# Fitting a nanobody to a KaiC-like domain

The site on this KaiC-like domain-containing protein from Thermococcaceae poses a mixed chemical problem. Isoleucine and leucine side chains lie among charged and polar groups, so a binder has to cover greasy surface while leaving polar atoms either a partner or access to water.

Target sequence: MEMRKEMLFDVMDKTPFGDLVLIEDETSYGSVLVAYALLRYARERGMKIMIDDILDSLFLVKKHLEFFGIREDFSNAIVIKTGGKMDVGNVIRKIPLEPELVIYLSRYESLINEIFSIGEYINIILNPERLFAFVEKPTELYMVINFIQGFLGNKSRKAFYIIDKNIASTLKFNPIPELEGIATTVAYIRGENGKGKVTFGKTPFIELLDREFEISLEKVLQW

Starting nanobody sequence: QVQLQESGGGLVQPGSSLRLSCAASGFTFSEHFMHWVRQAPGKGPEWVSIILQDGLLFNYATSVKGRFSISRDNPSKTLYLQMNSLRPEDSAVYYCARKNPIEDPDYDPLGDNIYRGQGTQVTVSS

Modelled complex:
């Protein structure tokens, strides 16, 4: 079944602010597909978009879009950088990764509390497995998971966590089971070369559980 | 030395408009979020509005949304607050403010980490 613009946008409209959507990418292209689709959704709805760029993940998204002939500069997206060196979009803060994750999380929380209090955004968290790669012990895993869980019910955002499932599975502490537990929607993306087959493992829309959808950059461009 | 100087306050009648200004110096204005905070006599400070570096993102407290408009002019290092449809409950000293982020070397974990000026009085007669 093709993923139609109207169906996806209707599902996104019905997804409440405060929800966490987990997207498990098996393709290494899922960040490109989903980020671009969400960008199109935000533009059509006149919504603000905030991107968590972890270790230059957004630069990679931009380069991959260029491979498909799409020149997207993300100039209308608000970007919080976690480490990395390659600025893309409207970078409002750069937060270095510290040897101690508690310092990083404290800095991130301070920024979010300053800017998030009453604004509504689509929030894209690109490749959070890159942050979880710095987890060396179980207490650090649950520190990050509890931090993410603390944002559930925050009516300022709809959060889309796009995680590389193949990389996450190689981590000392794979965060996916915990993230699945706190997400209200869990989607899987399989496929290749800028195309994705999307299935749902968890969703408030039970009719989606039995279905497989196809999405591609070519078709998103026509939206 | 961070310096912020508010101006433009006054005594007005309900329904009036005022435009507050804040002149900034001693830091790279264009690299910081800016805030308006107000404080009525005998009350604690109340956050009013925020604007990010390039002016593309801004937000307001629920009590002023739709009536107040925040803006900035980075070349002149000036922050503005346009206040329309003023009400007696808007009466306060208004401060422009800059928060020190936690990554700043001058961050004080025991302090509020806010620079603000002396404020400008807005009085709306009821």

All structures and binding outcomes here are computational estimates, and none has been measured. Residues are numbered sequentially along each chain, not by an antibody scheme. Each round edits the baseline, meaning the best design so far, and is judged against it.

## Contacts across the CDR loops

Round 1. What does F33W, in the binder's CDR1, do?

Result: The edit is predicted to be deleterious, and the baseline stays. F33 nestles among target I92, R93, L111, E114 and I115, whereas the tryptophan variant cannot be placed reliably. The larger ring may not fit there.

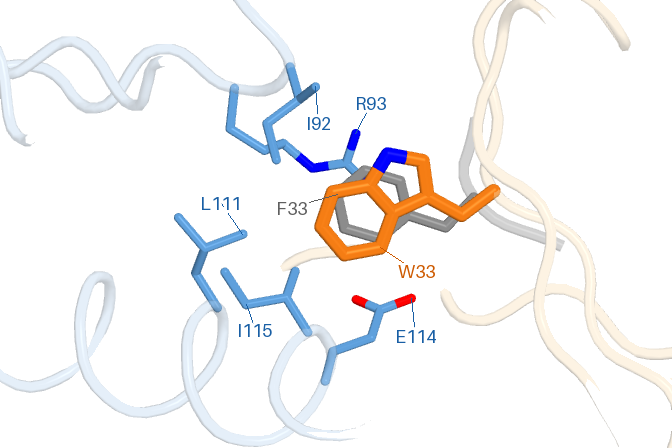
F33W is shown with target I92, R93, L111, E114 and I115, with the old side chain in gray, the new one in orange and target residues in blue. In every panel, a dashed line is a polar contact in that particular model; the description keeps to bonds found in a majority of the models.

Round 2. How do L57F in CDR2 and P101D in CDR3 fare together?

Result: The pair outperforms the baseline in silico, and both edits are carried forward. L57 lies against target K48 and I78, while F57 covers I78, N90 and I118. P101 rests on target R93, and D101 forms a salt bridge with it. Binder E103 switches its own salt bridge from target R93 to R107, and binder L52 gains contact with target I115. Broader packing and better charge pairing could each help, but neither edit is tested alone.

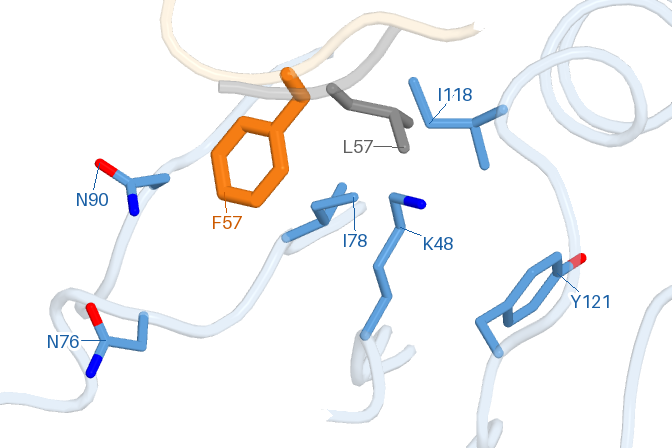
L57F is shown with target K48, N76, I78, N90, I118 and Y121.

Round 3. What follows from D54N in CDR2?

Result: Predicted affinity increases, and N54 joins the baseline. D54 hydrogen-bonds to target N90 in the starting design but only grazes it after round 2. N54 makes that bond, and binder L52 picks up target I78. An amide can both donate and accept hydrogen bonds, which may suit N90 better than a carboxylate does.

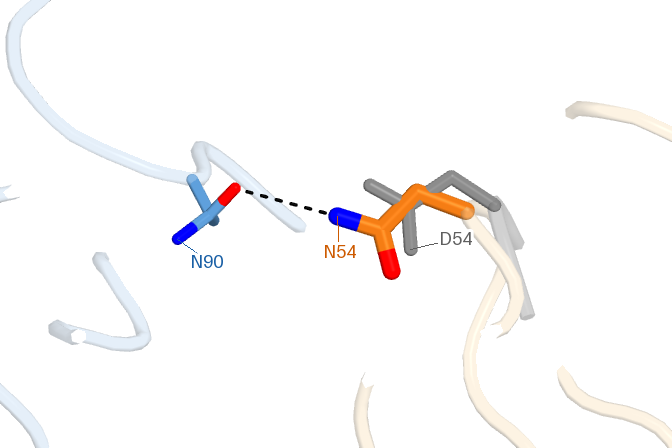
D54N is shown with target N90.

Round 4. Does I102T in CDR3 matter?

Result: It is predicted to be neutral, so I102 stays. The isoleucine touches target S106 and R107, while threonine finds no lasting partner. That packing apparently contributes little.

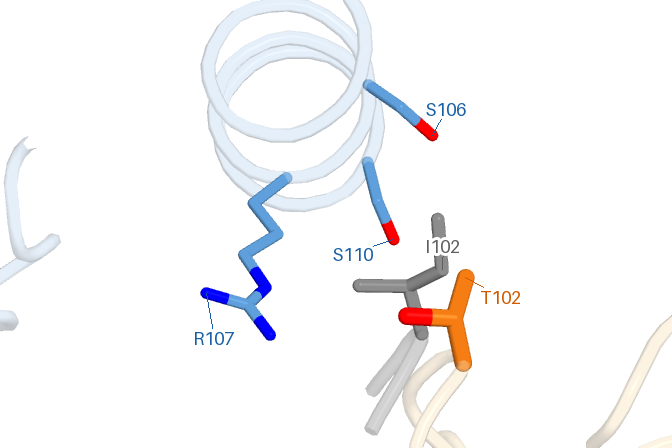
I102T is shown with target S106, R107 and S110.

## The isoleucine-rich patch

Round 5. What happens with L52W in CDR2?

Result: Predicted affinity decreases sharply, and L52 is retained. Leucine sits against target I78, I115 and I118, and no dependable binding arrangement emerges with tryptophan. Both are hydrophobic, so size and shape are the likely problem.

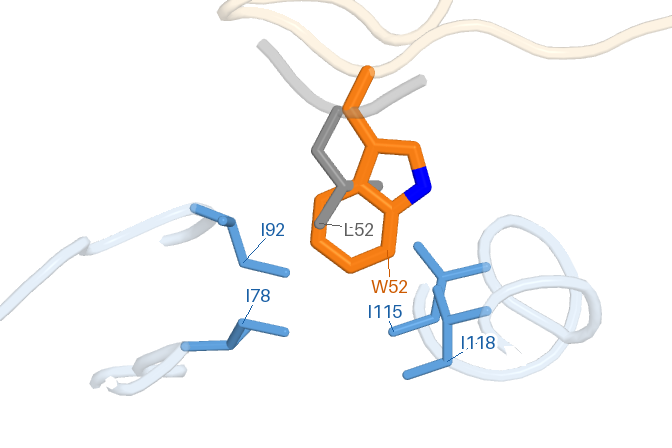
L52W is shown with target I78, I92, I115 and I118.

Round 6. How does F33Y compare with the baseline?

Result: It underperforms by a wide margin in silico and is dropped. F33 contacts target I92, L111, E114 and I115, but the tyrosine complex is too uncertain to interpret. The added hydroxyl may crowd the site or be buried without a partner. Together with F33W, this suggests little room beyond a phenyl ring.

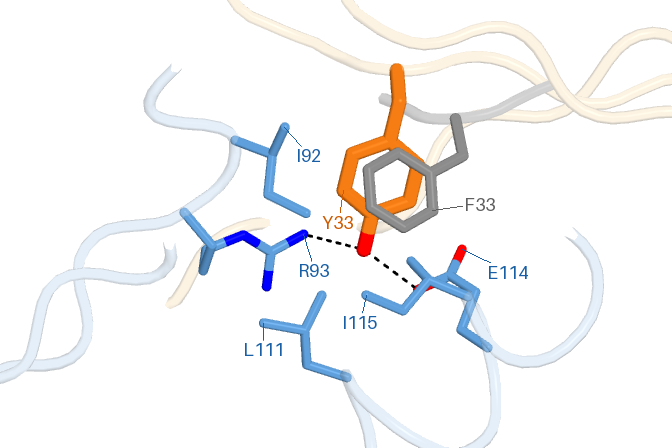
F33Y is shown with target I92, R93, L111, E114 and I115.

Round 7. What is the joint effect of L52M and N54Q in CDR2?

Result: The combination is predicted to be strongly deleterious, and neither edit is kept. M52 still reaches target I78 and I118 but trades I115 for I92. Q54, one methylene longer than asparagine, loses the hydrogen bond to target N90 and holds no stable contact. Either change, or both, could be responsible.

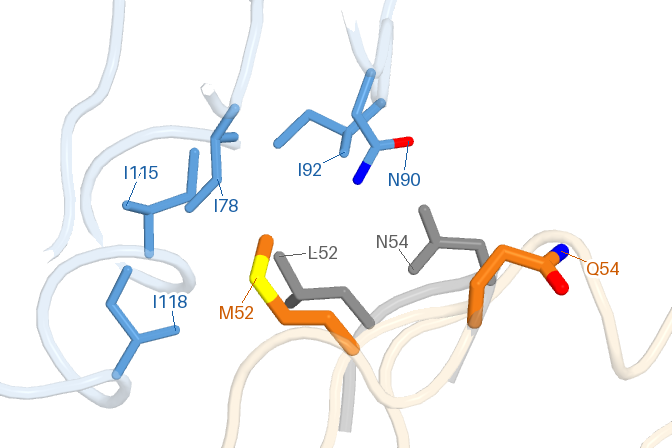
L52M and N54Q are shown with target I78, N90, I92, I115 and I118.

## The helix end at target S117 and I118

Round 8. What does N59S in CDR2 change?

Result: Predicted affinity decreases greatly, so the baseline stands. Like asparagine, serine hydrogen-bonds to the backbone of target S117 and touches I118, so its own contacts do not explain the drop. The cost may be indirect: binder I50 leaves target S117 and I118 for I115, and binder L52 exchanges target I78 for I92.

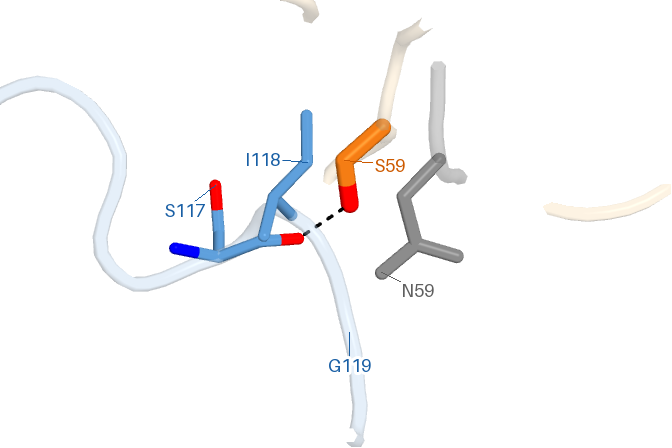
N59S is shown with target S117, I118 and G119.

Round 9. How does a nonpolar replacement, N59L, fare?

Result: This variant heavily underperforms in silico and is set aside. Leucine touches target I118 and G119, but its side chain cannot make asparagine's hydrogen bond to the S117 backbone. Binder I50 also loses target S117, and binder L52 gives up target I115 and I118 while gaining I92. Both the missing bond and the shifted packing probably matter.

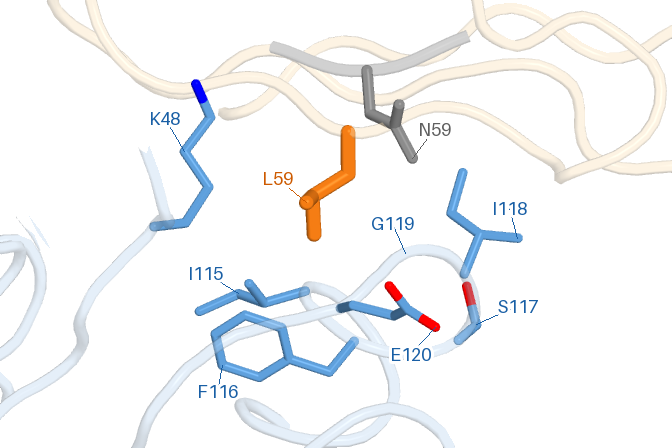
N59L is shown with target K48 and the stretch from I115 to E120.

Round 10. What comes of pairing N59D with E103D in CDR3?

Result: The pair is predicted to be deleterious, and the baseline is unchanged. D59 lies against target S117 and I118, but its hydrogen bond goes to the backbone of G119 instead of S117. D103 preserves the salt bridge to target R107. Binder I50 again loses target S117, and binder L52 swaps target I115 for I92. This resembles the other edits at 59, although a cost from the shorter acid at 103 cannot be excluded.

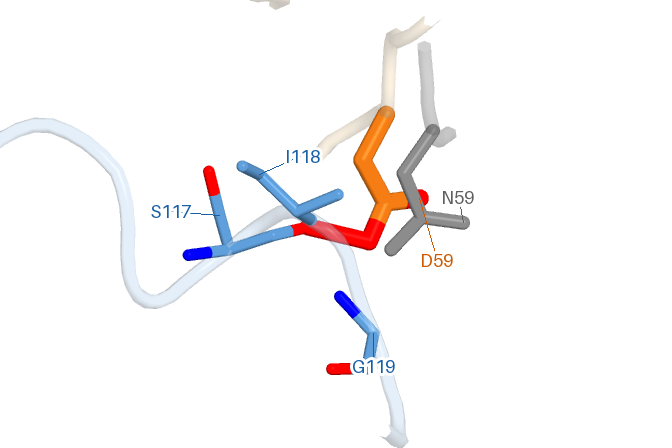
N59D is shown with target S117, I118 and G119.

Round 11. What is the effect of I50S in CDR2?

Result: There is a large decrease in predicted affinity, and I50 remains. Isoleucine covers target S117 and I118, whereas serine offers only a hydrogen bond to S117. Binder N59 loses its bond to that residue's backbone, and binder L52 moves from target I115 to I92. The new hydrogen bond seems too little to repay what is lost.

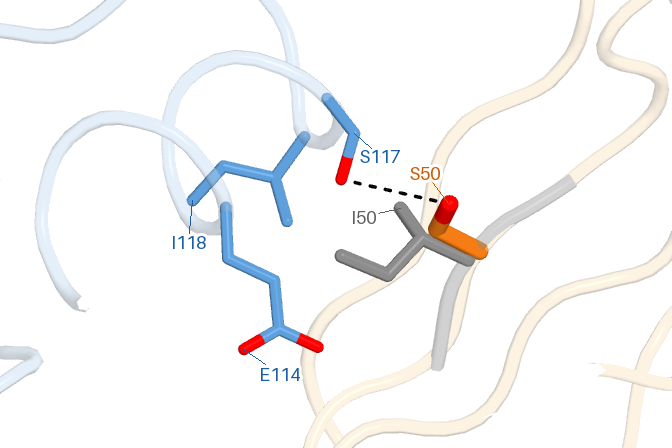
I50S is shown with target E114, S117 and I118.

## The region of target N90 and I92, and the binder's CDR3

Round 12. How does Q53P in CDR2 perform?

Result: It underperforms in silico and is not kept. Q53 leans on target I92 and hydrogen-bonds to its backbone, while proline, which has no hydrogen-bond donor, only brushes it. Binder L52 also loses target I115. A new backbone hydrogen bond between binder E31 and target R93 apparently does not compensate.

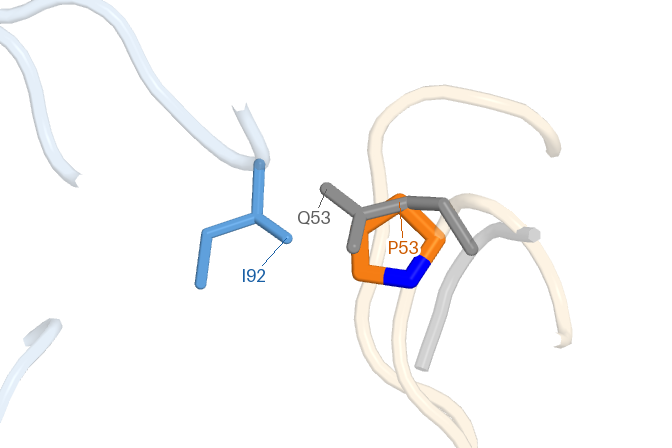
Q53P is shown with target I92.

Round 13. Where does N54S rank?

Result: The edit is predicted to be deleterious, so N54 stays. The hydrogen bond to target N90 disappears, and serine makes no consistent contact. Serine may be too short and glutamine too long, while aspartate has the length but lacks the donor.

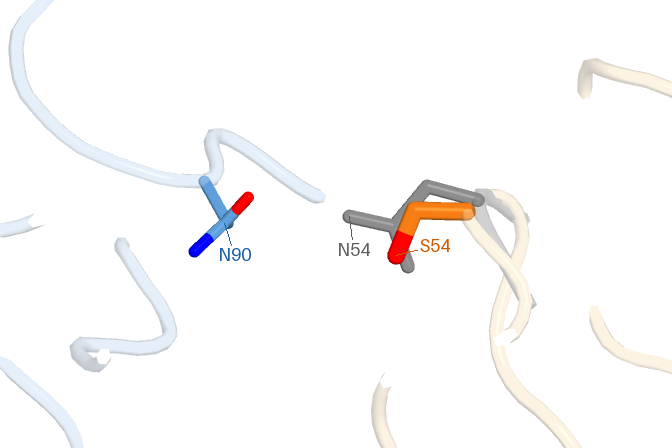
N54S is shown with target N90.

Round 14. What does N100R in CDR3 do?

Result: Predicted affinity increases, and R100 enters the baseline. N100 only skims target S110, and arginine has no persistent contact with the target, so the contacts leave this gain unexplained.

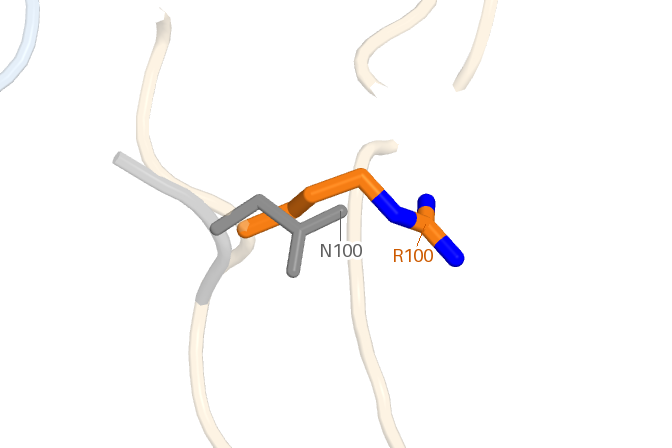
N100R is shown with no target residue near enough to be drawn.

## The whole interface

The best design overall carries D54N, L57F, N100R and P101D. It far outperforms the start in silico, and its interface is predicted with confidence.

Final sequence: QVQLQESGGGLVQPGSSLRLSCAASGFTFSEHFMHWVRQAPGKGPEWVSIILQNGLFFNYATSVKGRFSISRDNPSKTLYLQMNSLRPEDSAVYYCARKRDIEDPDYDPLGDNIYRGQGTQVTVSS

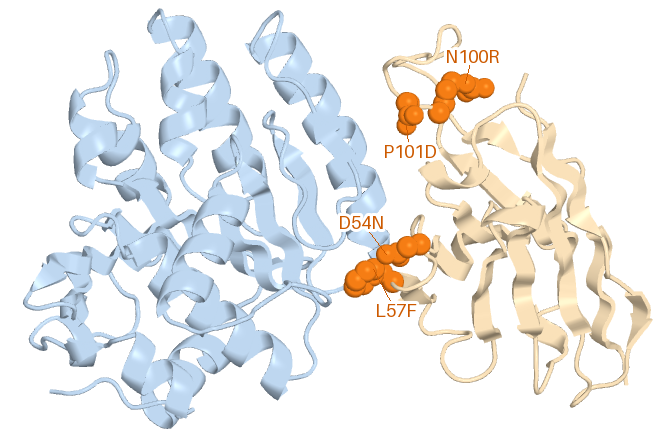
The final complex is shown with the target in pale blue, the binder in pale orange and the side chains that differ from the start as orange spheres.

The predictions favor a closely fitted hydrophobic center. Binder F33 covers target I92, L111, E114 and I115, L52 meets target I78, I115 and I118, and I50 lies on target S117 and I118, with framework W47 also touching S117. Binder F57 extends this surface, though its benefit is seen only alongside D101, whose salt bridge is not among the final model's contacts.

Around that center, the models prefer amides of particular lengths: Q53 for the backbone of target I92, N54 for target N90 and N59 for the backbone of target S117. Binder H35 and K99 meet target E114 but are never varied, and an acid at 103 pairs with target R107. In CDR3, position 102 tolerates threonine, and arginine is preferred to asparagine at 100 for no evident reason.

The predictions argue against larger rings at 33, tryptophan at 52, proline at 53, leucine at 59 and serine at 50, 54 or 59. They favor polar side chains that reach their partners while leaving the neighboring hydrophobic packing in place.